Biochemist: The starting design is a nanobody against a Bradyrhizobium response regulator.

The target sequence is: MTLSIFLVEDEAVIRMMIADMVESLGHQIAAEAGDIDPALELARSAAFDFAIIDMNLHGLMSFPIADAIAARHIPFIFASGYDSARAADRHQKVLVLQKPFTIDRLQSAIHEAVQAQRN

The nanobody sequence is: EVQLVESGGGLVQPGGSLRLSCAASGYTFNFKVMGWYRQAPGKGREFVAAIKNDGRTEYADSVKGRFTISRDNSKNTVYLQMNSLRAEDTAVYYCAAVSQGGGPSLYWGQGTQVTVSS

In silico complex, binder last:
């Protein structure tokens, strides 16, 4: 199954690598953003089936982006690199993929998040 | 141990040019993405440019048309040609790289100073 994925990551070199991993898994990148305001606009209006959202964007939490995606009933995961930051209470059930992660871990996280949305 | 070593920084007049280099040393790696960031005094680190091993590039808007990133995959070296330099380009320029194995983690160089001043 090919997903159309929205990717939000503020570090351009990391975003390019994650996009490559997504494509290697047979999925497509529908949209990318590196900052909160462009990401919010895309989260509300762009067409995608799944999202990968860095929890921290330039020192700010990405929860408003997650809120917009959740309101559309689209499955998503957080990526988190530092501090093992915990999601806000309203997103406690969302899978957090700890950076750095392998392509196998990314594949499993996507699968789990899609399955969790269906139940 | 992997080390990224920048060179080519210096003092240059506005409108001038510099070419930065960053070479990986210690081990032979095939970095998927290499790039440049910069940090001016009192500011946060800012993305400048990146290049994948297949040649695809990304640039910050502030440098498009003036800077060109390139790489030599056989040497694990990335270059930044900086033309039409401005005072606001003054910063420490850091090389960054992402390895293919083990997931998306960054390796950082120690930085090279670029100063654009009359």
């Amino acid at each position: 199954m090919t997903l159309s994925i929205f990717l939000v990551e503020d570090e351009a070199v990391i975003r390019m690598m994650i996009a490559d991993m997504v494509e290697s898994l047979g999925h497509q990148i529908a949209a990318e953003a590196g900052d909160i305001d462009p990401a919010l606009e895309l989260a509300r209006s762009a067409a995608f089936d799944f999202a990968i959202i860095d929890m921290n964007l330039h020192g700010l939490m990405s929860f408003p982006i997650a809120d917009a995606i959740a309101a559309r009933h689209i499955p998503f995961i957080f990526a988190s690199g530092y501090d093992s930051a915990r999601a806000a209470d309203r997103h406690q059930k969302v899978l957090v993929l700890q950076k750095p992660f392998t392509i196998d871990r990314l594949q499993s996280a996507i699968h789990e998040a899609v399955q969790a949305q269906r139940n | 141990e992997v080390q990224l070593v920048e060179s080519g920084g210096g003092l240059v007049q506005p409108g001038g040019s510099l070419r930065l280099s960053c070479a990986a040393s210690g081990y032979t790696f095939n970095f998927k993405v290499m790039g440049w960031y910069r940090q001016a005094p009192g500011k946060g680190r800012e993305f400048v440019a990146a290049i994948k091993n297949d040649g695809r590039t990304e640039y910050a808007d502030s440098v498009k048309g003036r800077f060109t990133i390139s790489r030599d995959n056989s040497k694990n070296t990335v270059y930044l040609q900086m033309n039409s330099l401005r005072a606001e380009d003054t910063a420490v320029y850091y090389c960054a790289a992402v390895s293919q194995g083990g997931g998306p983690s960054l390796y950082w160089g120690q930085g090279t100073q670029v100063t654009v001043s009359s």

How does it sit?

Structural biologist: All structures and binding outcomes here are computed, not measured. Numbering runs sequentially along each chain, with no antibody scheme.

The binder covers a largely helical, hydrophobic patch. Its Val33, Ala50, Val98 and Leu106 gather around target Val13, Ile14, Met16 and Met17, while its Pro104 reaches target Ile18, Pro100 and Phe101. Binder Tyr37 hydrogen-bonds to target Glu11, and binder Lys32 and Lys52 form salt bridges with target Asp20. Each design edits the best so far, the incumbent.

Biochemist: What does asparagine in place of Lys32, in CDR1, do?

Structural biologist: It is predicted to bind better and becomes the incumbent. Asn32 keeps the contact with target Met17 but gives up the salt bridge to target Asp20, which binder Arg56 now engages. Lysine's charge may be dispensable with other basic residues nearby.

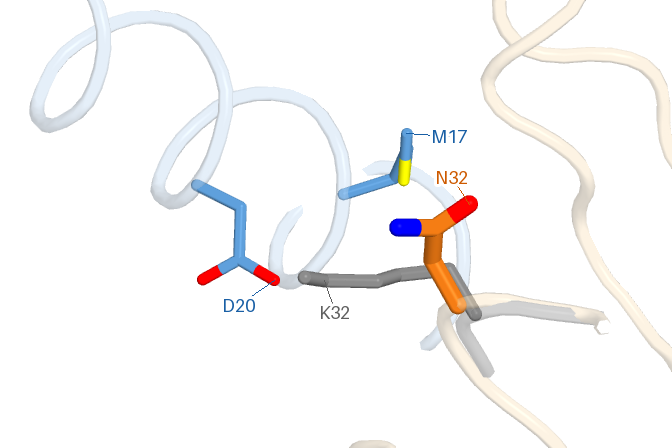
Asparagine (orange) in place of Lys32 (gray), with target Met17 and Asp20 (blue). Only one of the repeated predictions is pictured each time, with dashes for its possible hydrogen bonds; the text goes by what most predictions agree on, which may be fewer bonds.

Biochemist: And glycine in place of Asn32, with tyrosine in place of Ala50 in CDR2?

Structural biologist: That design is predicted to bind far worse. Asn32 lies against target Met17 and Ala50 against target Met16, but the edited binder has no reliable placement. Tyrosine may be too bulky, though glycine could also be responsible.

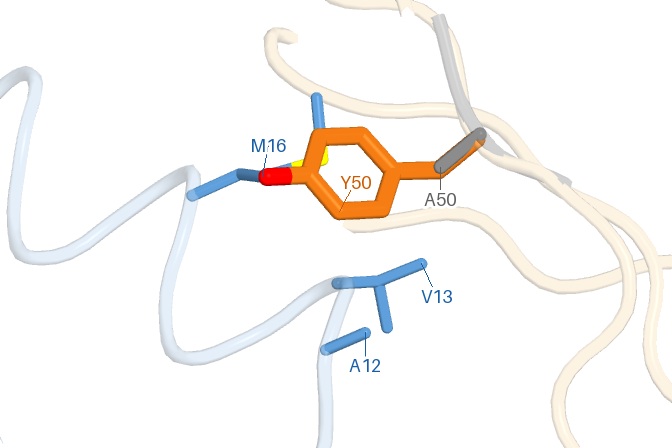
Tyrosine in place of Ala50, overlaid on the earlier pose, with target Ala12, Val13 and Met16.

Biochemist: What about leucine in place of Val98, in CDR3?

Structural biologist: It is predicted to bind worse. Both side chains meet target Val13, Ile14 and Met17, so the contacts don't explain the drop. Valine's compact shape may simply fit better.

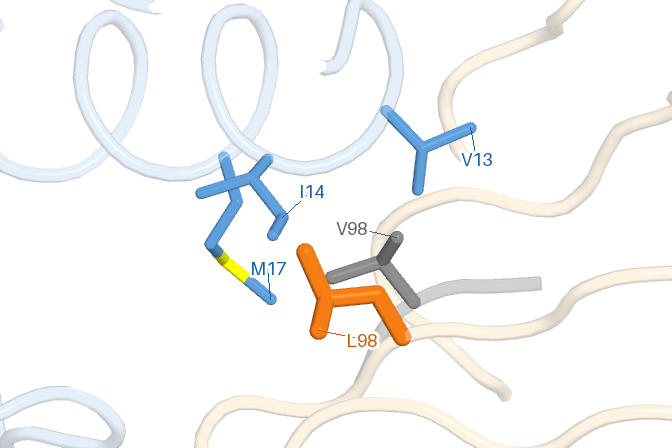
Leucine in place of Val98, with target Val13, Ile14 and Met17.

Biochemist: Glutamate in place of Ala50, plus asparagine in place of Gly103 in CDR3?

Structural biologist: This pair is predicted to bind far worse, and no dependable pose emerges. Gly103 only grazes the target loop around Pro100, whereas Ala50 rests on target Met16. I suspect a large, charged group suits that methionine poorly, but neither edit is isolated.

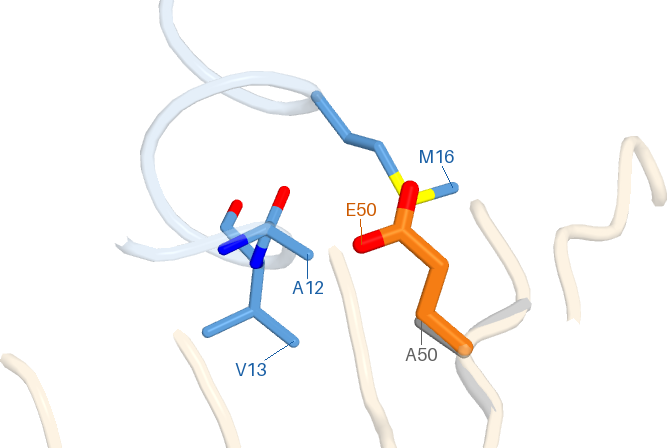
Glutamate in place of Ala50, overlaid on the earlier pose, with target Ala12, Val13 and Met16.

Biochemist: How does tryptophan in place of Gly103 fare?

Structural biologist: It is predicted to bind about as well, so the incumbent stays. The ring spreads over target Ile14, Met17, Ile18 and Lys99 through Phe101. However, the pose shifts, and binder Asn32 and Val33 lose target Met17. The gains and losses plausibly cancel.

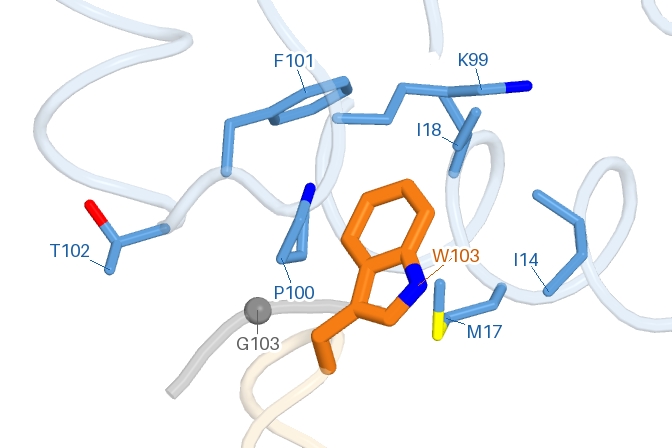
Tryptophan in place of Gly103, with target Ile14, Met17, Ile18 and Lys99 through Thr102.

Biochemist: And lysine in place of Val33, in CDR1?

Structural biologist: The design is predicted to bind far worse. Valine nestles among target Val13, Met16 and Met17; with lysine, the binder finds no convincing position. Burying a charge among those nonpolar side chains is probably costly.

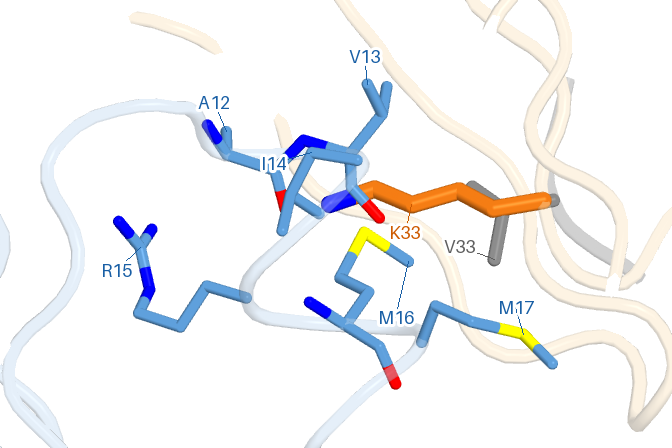
Lysine in place of Val33, overlaid on the earlier pose, with target Ala12 through Met17.

Biochemist: What of valine in place of Asn32 and tyrosine in place of Gly103?

Structural biologist: Predicted binding is about unchanged, and neither is kept. Val32 retains target Met17 and adds Asp20, while Tyr103 leans on target Pro100, which glycine only brushes. Binder Arg56 loses its bridge to target Asp20 as binder Lys52 gains one to target Glu23, perhaps an even trade.

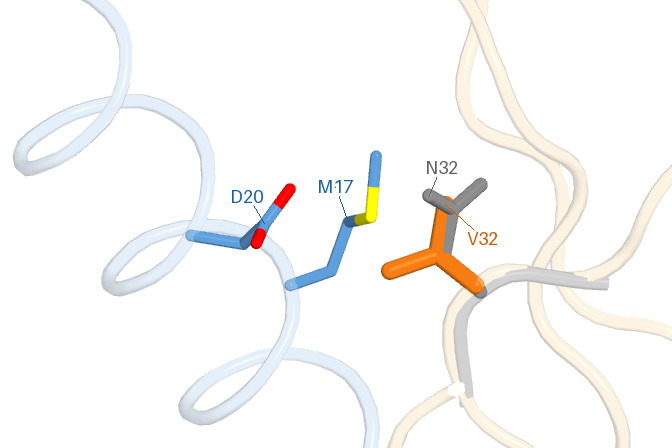
Valine in place of Asn32, with target Met17 and Asp20.

Biochemist: Serine in place of Val98, with arginine in place of Ser99?

Structural biologist: That one is predicted to bind worse. Of valine's target partners, Val13, Ile14 and Met17, serine keeps only Met17. Ser99 skims that methionine, but Arg99 makes no lasting contact. Lost hydrophobic packing is a likely cause, though arginine may contribute.

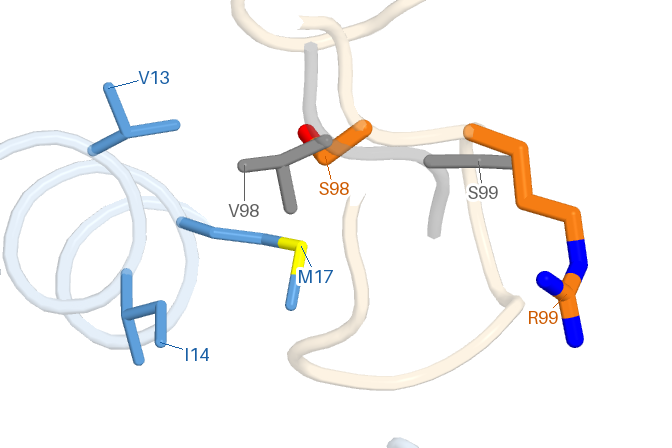
Serine in place of Val98 and arginine in place of Ser99, with target Val13, Ile14 and Met17.

Biochemist: What happens with leucine in place of Val33?

Structural biologist: It is predicted to bind worse. Leucine holds target Val13 and Met16 but loses Met17, and binder Arg56 and Glu58 each lose a salt bridge. Leucine branches farther from the backbone than valine, so shape seems to matter alongside hydrophobicity.

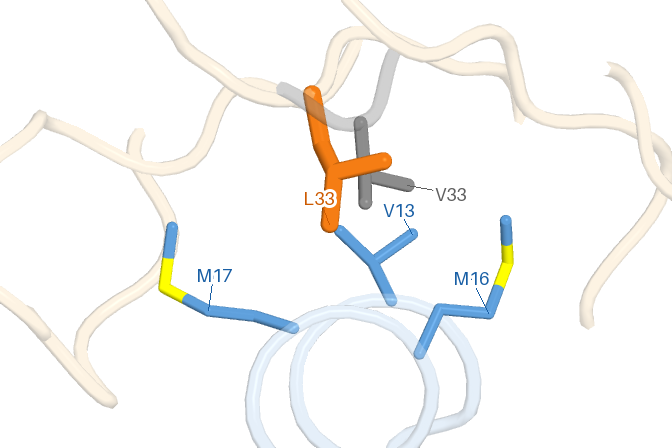
Leucine in place of Val33, with target Val13, Met16 and Met17.

Biochemist: And lysine in place of Pro104 with glutamate in place of Leu106, both in CDR3?

Structural biologist: With these, the nanobody is predicted to bind worse. In the incumbent, Pro104 covers target Met17, Met21, Pro100 and Phe101, and Leu106 meets target Glu11 and Val13. Lys104 has no consistent partner, and Glu106 hardly reaches target Ile14. Charges appear ill suited to this mostly oily surface.

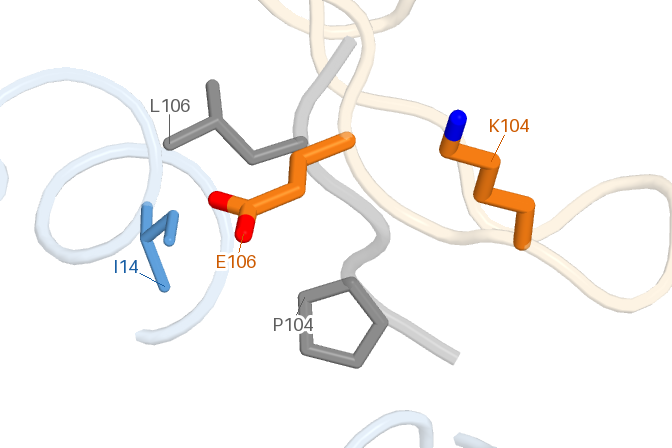
Lysine in place of Pro104 and glutamate in place of Leu106, with target Ile14 and the old binder overlaid on the new pose.

Biochemist: What about isoleucine in place of Val33, with arginine in place of Lys52 in CDR2?

Structural biologist: This design is predicted to bind better, and both edits carry forward. Ile33 keeps target Val13, Met16 and Met17; Arg52 keeps target Met16 and the bridge to Asp20. In the binder's framework, Phe47 gains contact with target Val13, and Tyr37 hydrogen-bonds to that valine's backbone. Isoleucine may help by adding bulk while preserving valine's branching, but the credit cannot be divided.

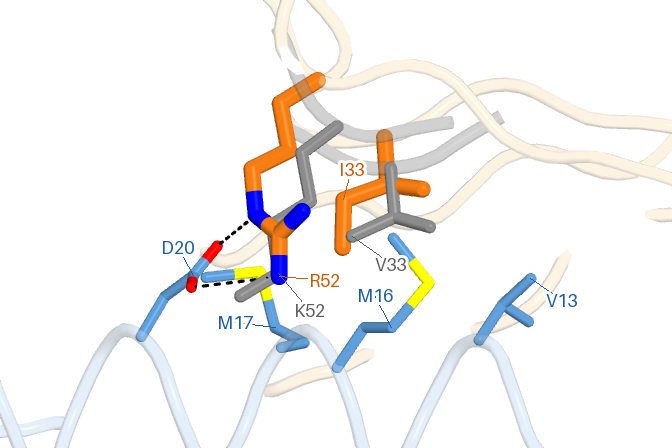
Isoleucine in place of Val33 and arginine in place of Lys52, with target Val13, Met16, Met17 and Asp20.

Biochemist: Leucine in place of Gly101 and aspartate in place of Gly102, in CDR3?

Structural biologist: The result is predicted to bind better and becomes the incumbent. The contacts don't say why: before and after, position 101 has no stable partner and position 102 just grazes target Pro100. Replacing two glycines might stiffen the loop.

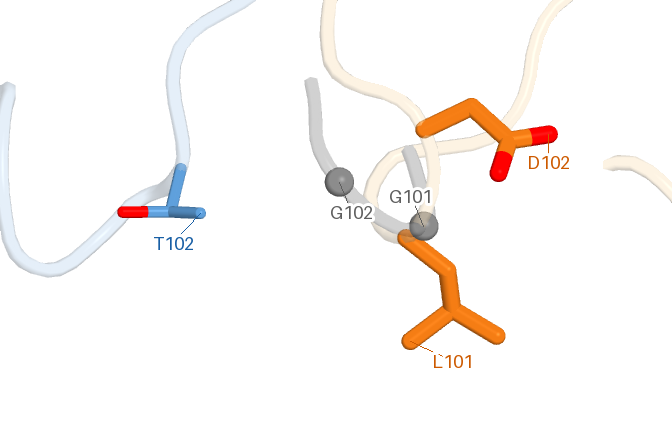
Leucine in place of Gly101 and aspartate in place of Gly102, with target Thr102.

Biochemist: How about tyrosine in place of Gln100 and leucine in place of Gly103, in the same loop?

Structural biologist: That combination is predicted to bind worse. Gln100 touches target Met17; tyrosine adds target Met21 and a hydrogen bond to Asp20, while Leu103 settles against target Pro100. Yet binder Asn32, Ile33 and Pro104 lose target Met17, Val13 and Ile14, respectively, which may outweigh the additions.

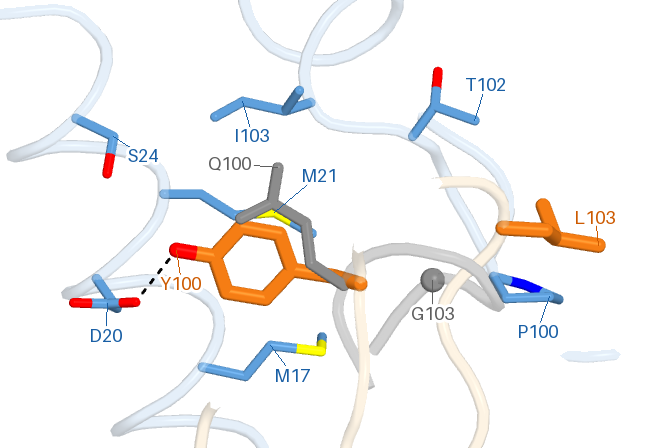
Tyrosine in place of Gln100 and leucine in place of Gly103, with target residues including Met17, Asp20, Met21 and Pro100.

Biochemist: And tyrosine in place of Gln100 alone?

Structural biologist: It too is predicted to bind worse, so the drop does not require Leu103. Tyrosine keeps target Met17 and again hydrogen-bonds to Asp20, leaving the decline unexplained by contacts.

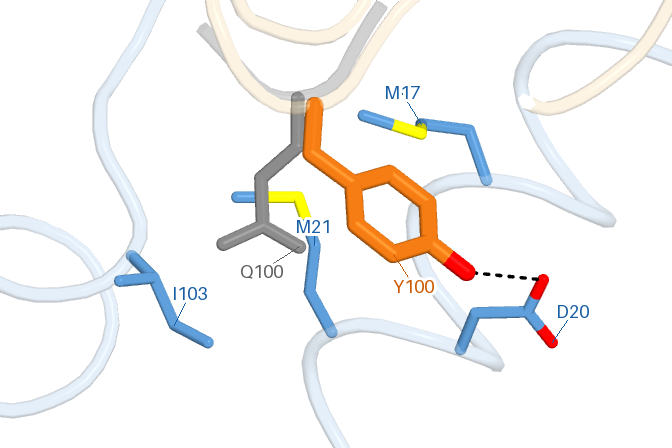
Tyrosine in place of Gln100, with target Met17, Asp20, Met21 and Ile103.

Biochemist: What does valine in place of both Gln100 and Ser105 do?

Structural biologist: The design is predicted to bind far worse. Val100 still meets target Met17, and Val105 rests on target Pro100, which serine only skims. Such modest contact changes don't account for so large a loss.

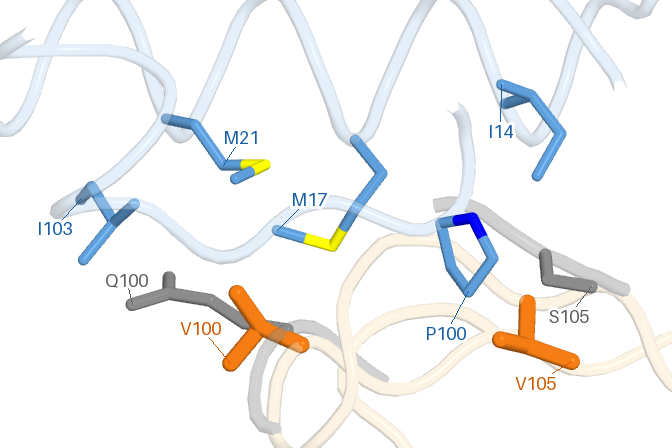
Valine in place of Gln100 and Ser105, with target Ile14, Met17, Met21, Pro100 and Ile103.

Biochemist: Serine in place of Ile33, with isoleucine in place of Val98?

Structural biologist: This one is predicted to bind far worse. Ser33 keeps target Val13 and hydrogen-bonds to the backbone of Met17, but gives up packing against both Met16 and Met17. Ile98 adds target Ile14 to valine's contacts. Uncovering the methionines probably hurts, although extra bulk at position 98 may too.

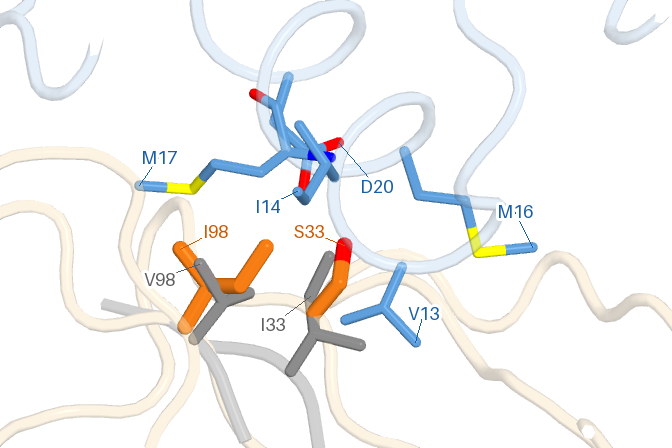
Serine in place of Ile33 and isoleucine in place of Val98, with target Val13, Ile14, Met16, Met17 and Asp20.

Biochemist: Which design is best overall?

Structural biologist: The one carrying Asn32, Ile33, Arg52, Leu101 and Asp102. It is predicted to bind far better than the start, with moderate confidence in the modelled interface.

Its sequence is: EVQLVESGGGLVQPGGSLRLSCAASGYTFNFNIMGWYRQAPGKGREFVAAIRNDGRTEYADSVKGRFTISRDNSKNTVYLQMNSLRAEDTAVYYCAAVSQLDGPSLYWGQGTQVTVSS

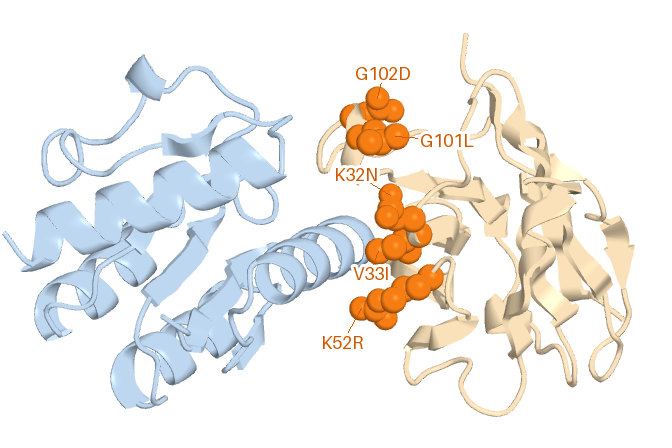
The final complex, with the target pale blue, the binder pale orange and side chains that differ from the start as orange spheres.

Biochemist: So what does this target want from a binder?

Structural biologist: The predictions favor closely fitted hydrophobic side chains over target Val13, Ile14, Met16 and Met17. On the binder, that means isoleucine or valine at 33, valine at 98, a small Ala50, and Pro104 and Leu106 alongside. Around that core, they favor a basic residue at 52 facing target Asp20, Tyr37 bonding to target Glu11, asparagine over lysine at 32, glutamine at 100, and Leu101 with Asp102 over two glycines.

They argue against charged or small polar residues in the core, and against even leucine at 33 or 98. Large aromatics at binder positions 100 and 103 add contacts without improving predicted binding, so preserving the central fit appears to matter more than enlarging the interface.